# Nanobody variants against a Bacillales acyl-CoA thioesterase

The target is an acyl-CoA thioesterase from Bacillales.

Target sequence: MAYSETTIEVRYAETDQMGVVYHANYLAWLEIGRKNFMDDLHLSYYEMEQEGYFMPVLDVSLHYVSPLRYGQNAVVRTWLKGYDGIRTIYGYEVRIEKTGHIALIGETKHACVRKDNFKPVAMRRVLKKWDNKYQELIKAGSEG

Starting nanobody, numbered sequentially along the chain: EVQLVESGGGLVQAGGSLRLSCVASGIESLGIFMAWYRQPPGNERDWVATIIGGRTGYADSVKGRFTVSRDNAKNTLYLQMNSLEPEDTATYYCWDADREIWGQGTLVTVSS

Here is the predicted structure of the unmutated complex.
Amino acid sequence: MAYSETTIEVRYAETDQMGVVYHANYLAWLEIGRKNFMDDLHLSYYEMEQEGYFMPVLDVSLHYVSPLRYGQNAVVRTWLKGYDGIRTIYGYEVRIEKTGHIALIGETKHACVRKDNFKPVAMRRVLKKWDNKYQELIKAGSEG
Amino acid sequence: EVQLVESGGGLVQAGGSLRLSCVASGIESLGIFMAWYRQPPGNERDWVATIIGGRTGYADSVKGRFTVSRDNAKNTLYLQMNSLEPEDTATYYCWDADREIWGQGTLVTVSS
């Protein structure tokens, strides 16, 4: 099963008055994990955008389990949870590095559009490199 | 069961206006990524307009004449069609990309 892990040091500016990471800041961490996951596959949003496409986020689902605090490190694990050639679903798990306890479980859903006019397009038709890689990952995951 | 139902189609003279509605049932809210398509008689389904959150995009043939919008409180997607031309004659469909569902369509006929 292919996944990527990213360690993030919690910054004081990311915490709220209750002494814990403010809930919205996890989204930025998930983005970092998603970018690093793609980097590990030799894929990039930059390359996709140069080819004329965007991958907007359609849906975000987060479940908060345990707080993270200043002074801790977070480990963001990212994987491809679903892909059908049109829609892409990433899964995320954020753990407290020192204890291994889960802080957050998340999911983001994406689809592809043309950069110039937001026309919906299928990744399998316009981004063959991405489609091939993600098809391989889904097949390998179903065998594991 | 989740359904999308289009309405507001009909016969209109060239130069006229219509507002199409697409109402979702069986769900609490429309997806963030919605689009309008149309199928002219005897032709393939063509993309018309997209709305993703607060951002919109339009096919060249309708830019400046059509406006896509949504009312989240009513779970309704709209297509305001102004300055209609006979070439706009088609069955219009809404599409929810989040759920990959289509409406059944509403016929718009523009007479010269």

All structures and changes in binding described here are predictions, not measurements.

## E100→D

E100→D leaves predicted affinity about the same. In the starting design, E100 of CDR3 rests against target R87 but lies near the like charge of target D84. The shorter aspartate keeps the R87 contact and makes a salt bridge with it, yet this brings no clear gain. The starting sequence remains the working design.

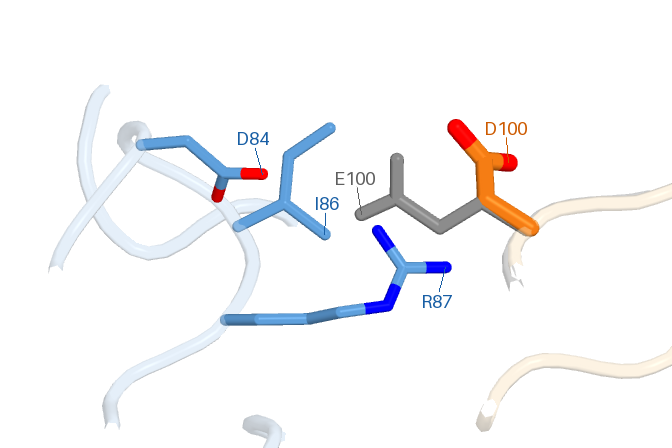
E100→D beside target D84, I86 and R87, with the old side chain in gray, the new one in orange and target residues in blue. These views use one predicted model apiece and draw its polar contacts as dashes; the text counts only contacts that most of the models share.

## G57→A/D98→N

G57→A/D98→N is predicted to destabilize the complex severely. Before the change, G57 in CDR2 only grazes target N117 and F118, while D98 in CDR3 has a backbone hydrogen bond with target R87. The variant cannot be placed reliably on the target, so there are no new contacts to show which change does the harm. Neither is kept.

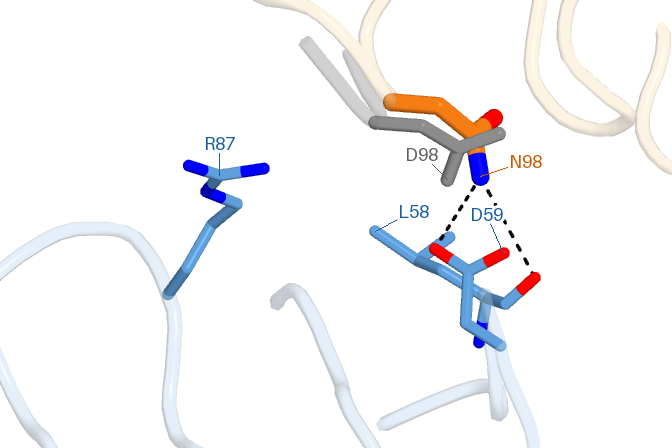
D98→N with target L58, D59 and R87.

## F33→T

With F33→T, predicted affinity falls sharply. F33 in CDR1 lies on a hydrophobic patch formed by target L58, A111, V113 and P120. The variant has no dependable binding geometry, probably because a small, polar threonine cannot replace a ring spanning four nonpolar residues. F33 stays.

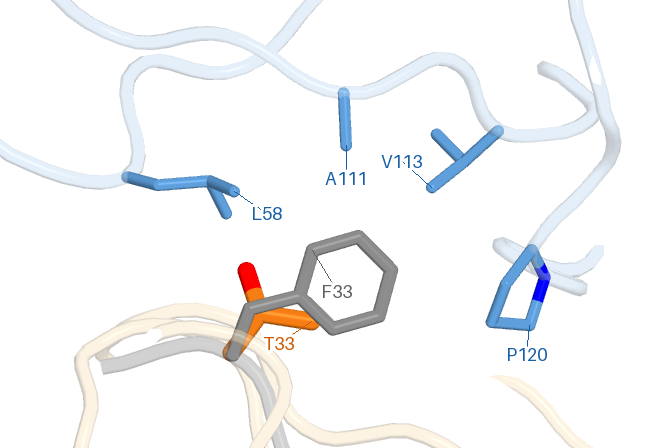
F33→T with target L58, A111, V113 and P120.

## T50→I

The predicted effect of T50→I is strongly negative. T50 in CDR2 sits against target F118 and hydrogen bonds to its backbone. Isoleucine is also branched, but it is larger and has no hydroxyl. The variant's position on the target is uncertain, so a lost hydrogen bond and crowding are only plausible explanations. The working design keeps T50.

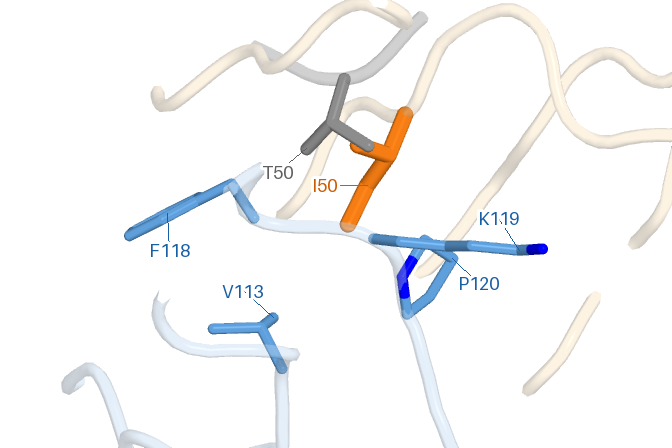
T50→I near target V113, F118, K119 and P120.

## G57→V/E100→Y

The G57→V/E100→Y variant is predicted to bind far more weakly and is dropped. Valine adds bulk where the binder's glycine skims target N117 and F118, and tyrosine replaces the acid near target D84 and R87 with a large ring. Any benefit from removing the like charge is not enough to rescue the pair. No reliable complex emerges, and the two effects cannot be separated.

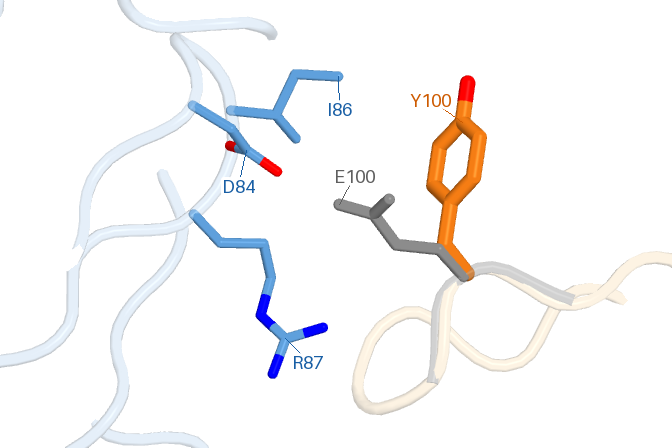
E100→Y with target D84, I86 and R87, the variant overlaid on the earlier design's pose.

## F33→K

Predicted affinity is much lower with F33→K, which is discarded. Lysine offers a longer carbon chain than threonine, but it brings a charge to the place where the ring meets target L58, A111, V113 and P120. Again the binder finds no well-defined placement. Together, the two replacements suggest that this patch needs a broad, nonpolar partner.

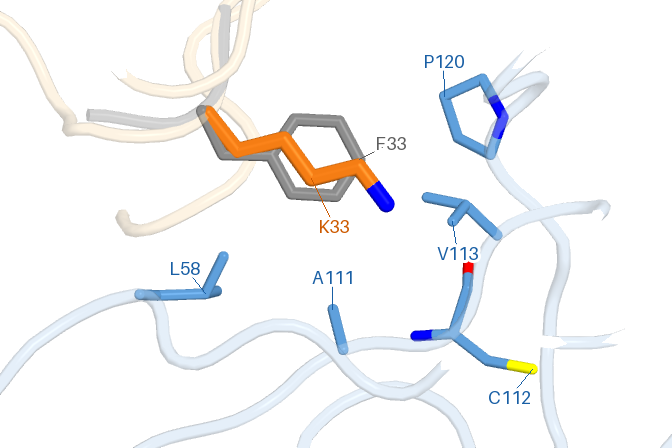
F33→K superimposed on the earlier design's pose, with target L58, A111, C112, V113 and P120.

## A97→V/E100→Q

A97→V/E100→Q is predicted to stabilize the complex. In CDR3, A97 only brushes target R87, and V97 makes similarly faint contact with target A111 and P120. The clearer difference is at binder position 100, where neutral glutamine hydrogen bonds to target D84 in place of an acid facing an acid. Trading repulsion for a polar bond may explain the gain, although neither change is tested alone. This variant becomes the working design.

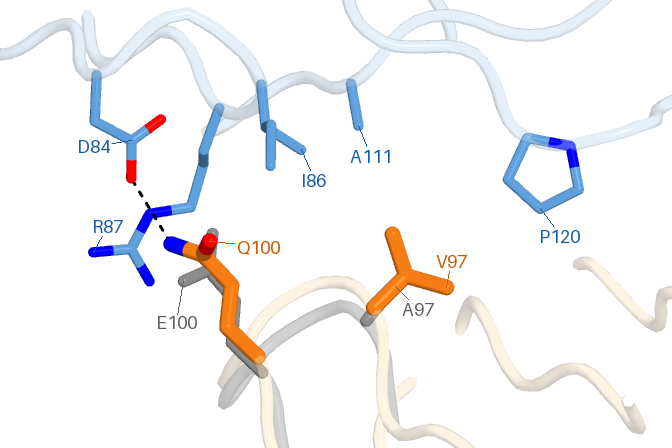
A97→V/E100→Q with target D84, I86, R87, A111 and P120.

## D98→L

Predicted affinity rises with D98→L. In the working design, D98 touches target L58 and has both a salt bridge and a backbone hydrogen bond with target R87. Leucine gives up the salt bridge, keeps the backbone bond and nestles against target L58, R87 and K109.

Arginine and lysine have long hydrocarbon stems beneath their charged tips, so a site lined by them can suit a nonpolar side chain. Here the wider packing appears to be worth more than the ion pair. L98 is carried forward.

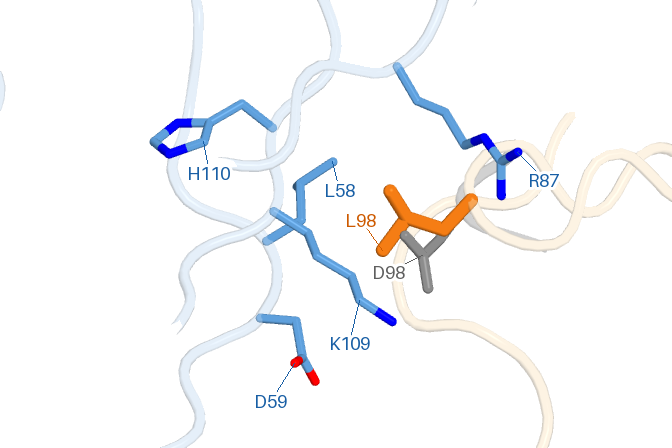
D98→L among target L58, D59, R87, K109 and H110.

## T50→S/G57→Y

For T50→S/G57→Y, the predicted effect is negative. Serine retains a hydroxyl, but it loses threonine's hydrogen bond to the backbone of target F118 and only skims target F118 and P120. Y57 does lean on F118, while binder R55 loses its contact with that ring and binder Q100 loses its contact with target R87. Threonine's methyl group may help position its hydroxyl, or the tyrosine may displace its neighbors. Both changes are set aside.

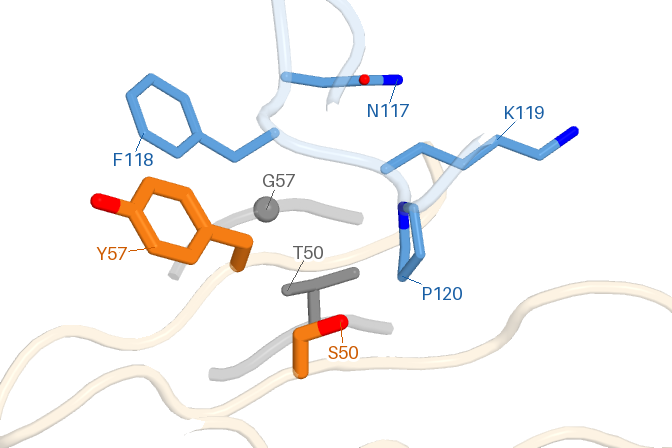
T50→S/G57→Y along target N117, F118, K119 and P120.

## G57→L/L98→V

G57→L/L98→V makes predicted affinity fall steeply. One change puts a bulky side chain on the glycine beside target N117. The other shortens the leucine that reaches target L58, R87 and K109. Crowding at the first site and lost packing at the second are both possible, but the variant yields no trustworthy structure to check. The working design is unchanged.

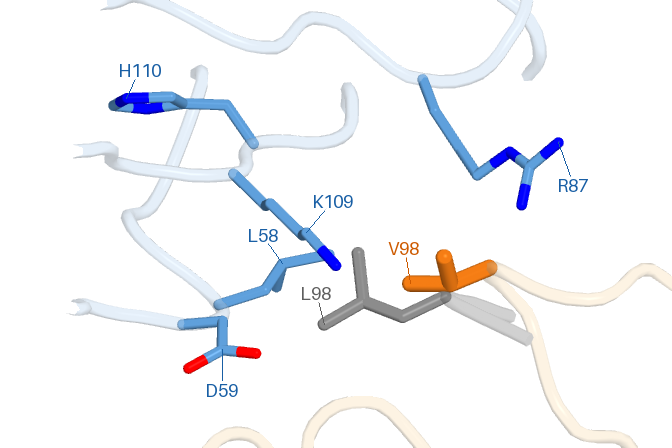
L98→V with target L58, D59, R87, K109 and H110.

## I32→Y/G57→P

I32→Y/G57→P is predicted to destabilize the complex greatly and is not adopted. In CDR1, Y32 contacts target L58 just as I32 does, and P57 presses on target N117, which glycine hardly reaches. Elsewhere, binder I52 gains a contact with target P56, while binder T50 stops packing against target F118. A rigid proline may reshape CDR2, but the contacts do not account for so large a loss.

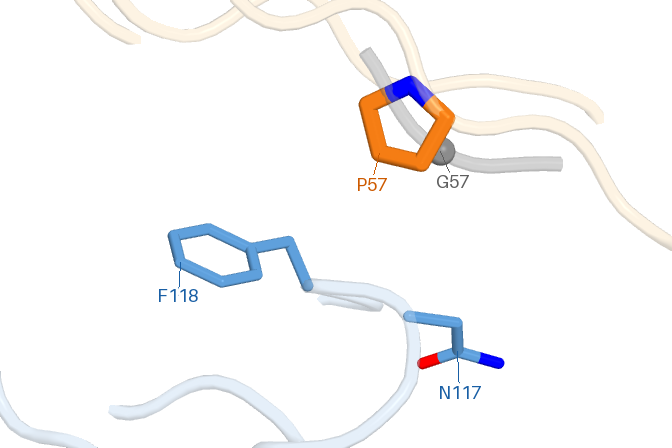
G57→P next to target N117 and F118.

## L98→T/Q100→R

With L98→T/Q100→R, the nanobody is predicted to bind much more weakly. T98 keeps the contact with target L58 and the backbone bond with target R87, but no longer packs against R87 or target K109. R100 forms a salt bridge with target D84 in place of glutamine's contact with R87, the partner it has in the current model. The lost packing seems to outweigh the new ion pair, which agrees with the result of D98→L. L98 and Q100 stay.

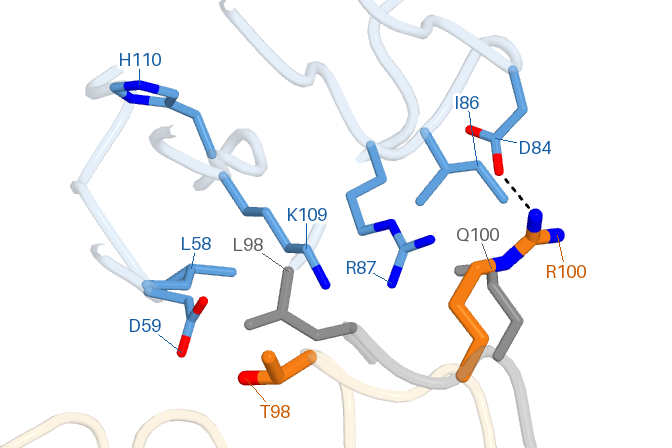
L98→T/Q100→R with target residues including L58, D84, R87 and K109.

## T56→A/Y58→F

The predicted effect of T56→A/Y58→F is roughly neutral. Before and after, binder position 56 has only glancing contact with target F118, as does binder position 58 with target N117. The hydroxyls removed from these CDR2 residues apparently contribute little, and the working design stays as it is.

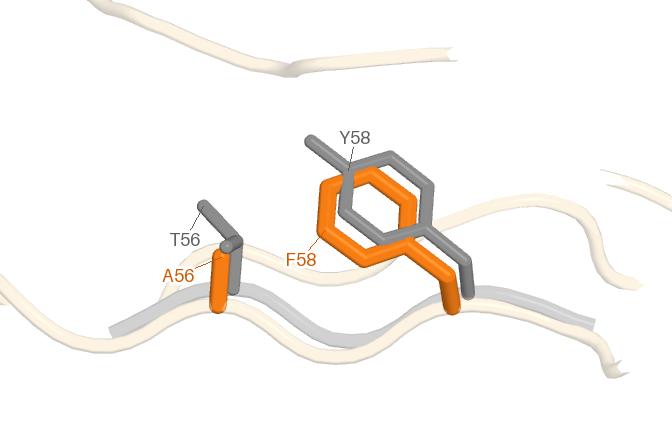
T56→A/Y58→F, with no target residue near enough to be drawn.

## T56→S/L98→F

Predicted affinity is essentially unchanged by T56→S/L98→F. S56, like threonine, scarcely meets target F118. F98 keeps all of leucine's contacts and adds target I89 and H110, while binder V97 settles against target P120. The site evidently has room for a ring, but the added contacts bring no clear benefit, and the variant is not carried forward.

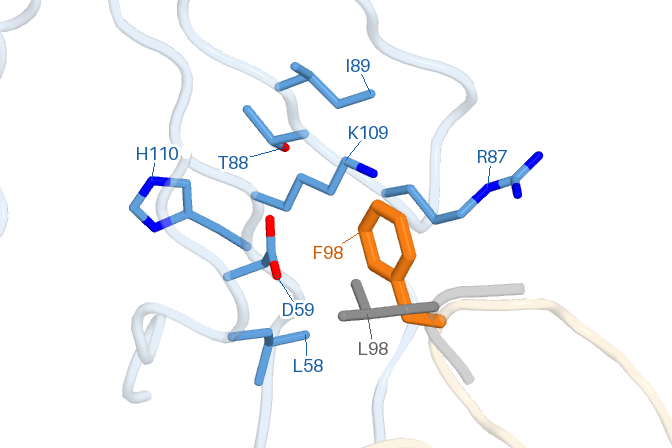
L98→F with target residues including L58, R87, I89, K109 and H110.

## V97→L/L98→W

The V97→L/L98→W variant is predicted to bind more tightly. Whereas V97 only grazes target R87 and A111, the longer leucine lies against target I86 and A111. W98 preserves the backbone bond with target R87 and the packing against target L58, R87 and K109, and extends to target I89.

The two larger side chains probably cover this surface more completely. Tryptophan cannot take the credit alone, especially as phenylalanine also reaches I89 without a clear gain. Both changes enter the working design.

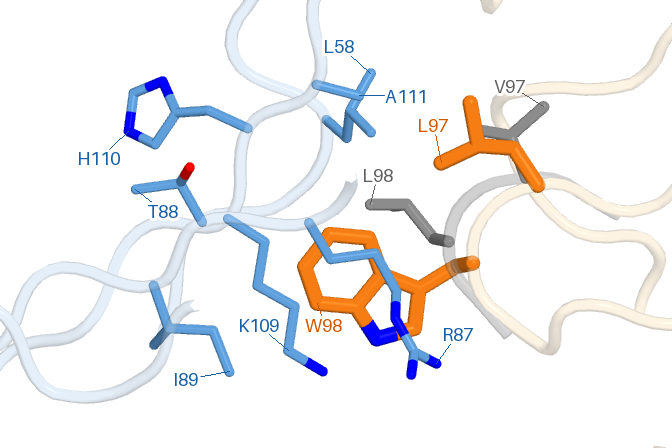
V97→L/L98→W with target residues including L58, R87, I89, K109 and A111.

## A97→L/D98→W/E100→Q

The best design overall differs from the start by A97→L/D98→W/E100→Q, all in CDR3. Its predicted affinity is far higher than that of the starting nanobody, and its interface is modelled with confidence.

Final sequence: EVQLVESGGGLVQAGGSLRLSCVASGIESLGIFMAWYRQPPGNERDWVATIIGGRTGYADSVKGRFTVSRDNAKNTLYLQMNSLEPEDTATYYCWDLWRQIWGQGTLVTVSS

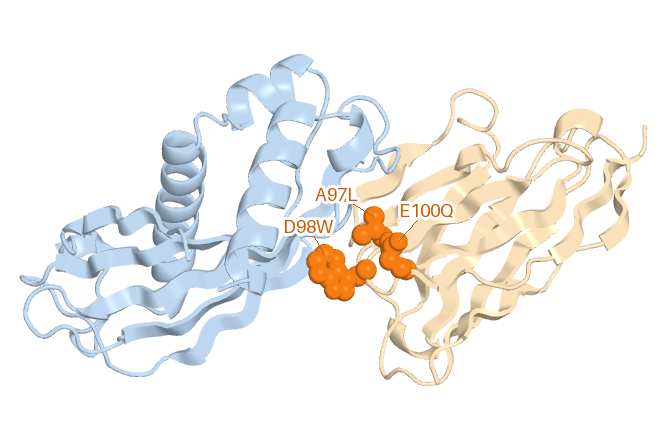
The whole final complex, with the target in pale blue, the binder in pale orange and side chains that differ from the start as orange spheres.

## What this target wants from a binder

The predictions favor a largely hydrophobic interface with a few well-placed hydrogen bonds. Binder F33 covers target L58, A111, V113 and P120, supported by binder I32 on L58 and binder W95 on P120. Along the target loop from N117 to P120, the binder's framework W47 supplies an aromatic surface, its R55 rests on F118, and its T50 provides both packing and a hydrogen bond to the F118 backbone.

In CDR3, the predictions favor large nonpolar side chains at positions 97 and 98. The best pairing has leucine against target I86 and A111, and tryptophan against target L58, R87, I89 and K109, with the backbone bond to R87 intact. At binder position 100, neutral glutamine avoids placing an acid beside target D84.

The changes to avoid in the binder are a small polar or charged residue at 33, replacement of T50, and probably a shorter side chain at 98. G57 is also best left alone, since every variant replacing it has lower predicted affinity, although each carries a second change. Conservative changes at binder positions 56 and 58 appear tolerated. New salt bridges bring no predicted gain in these variants, and they look like a poor trade for nonpolar packing.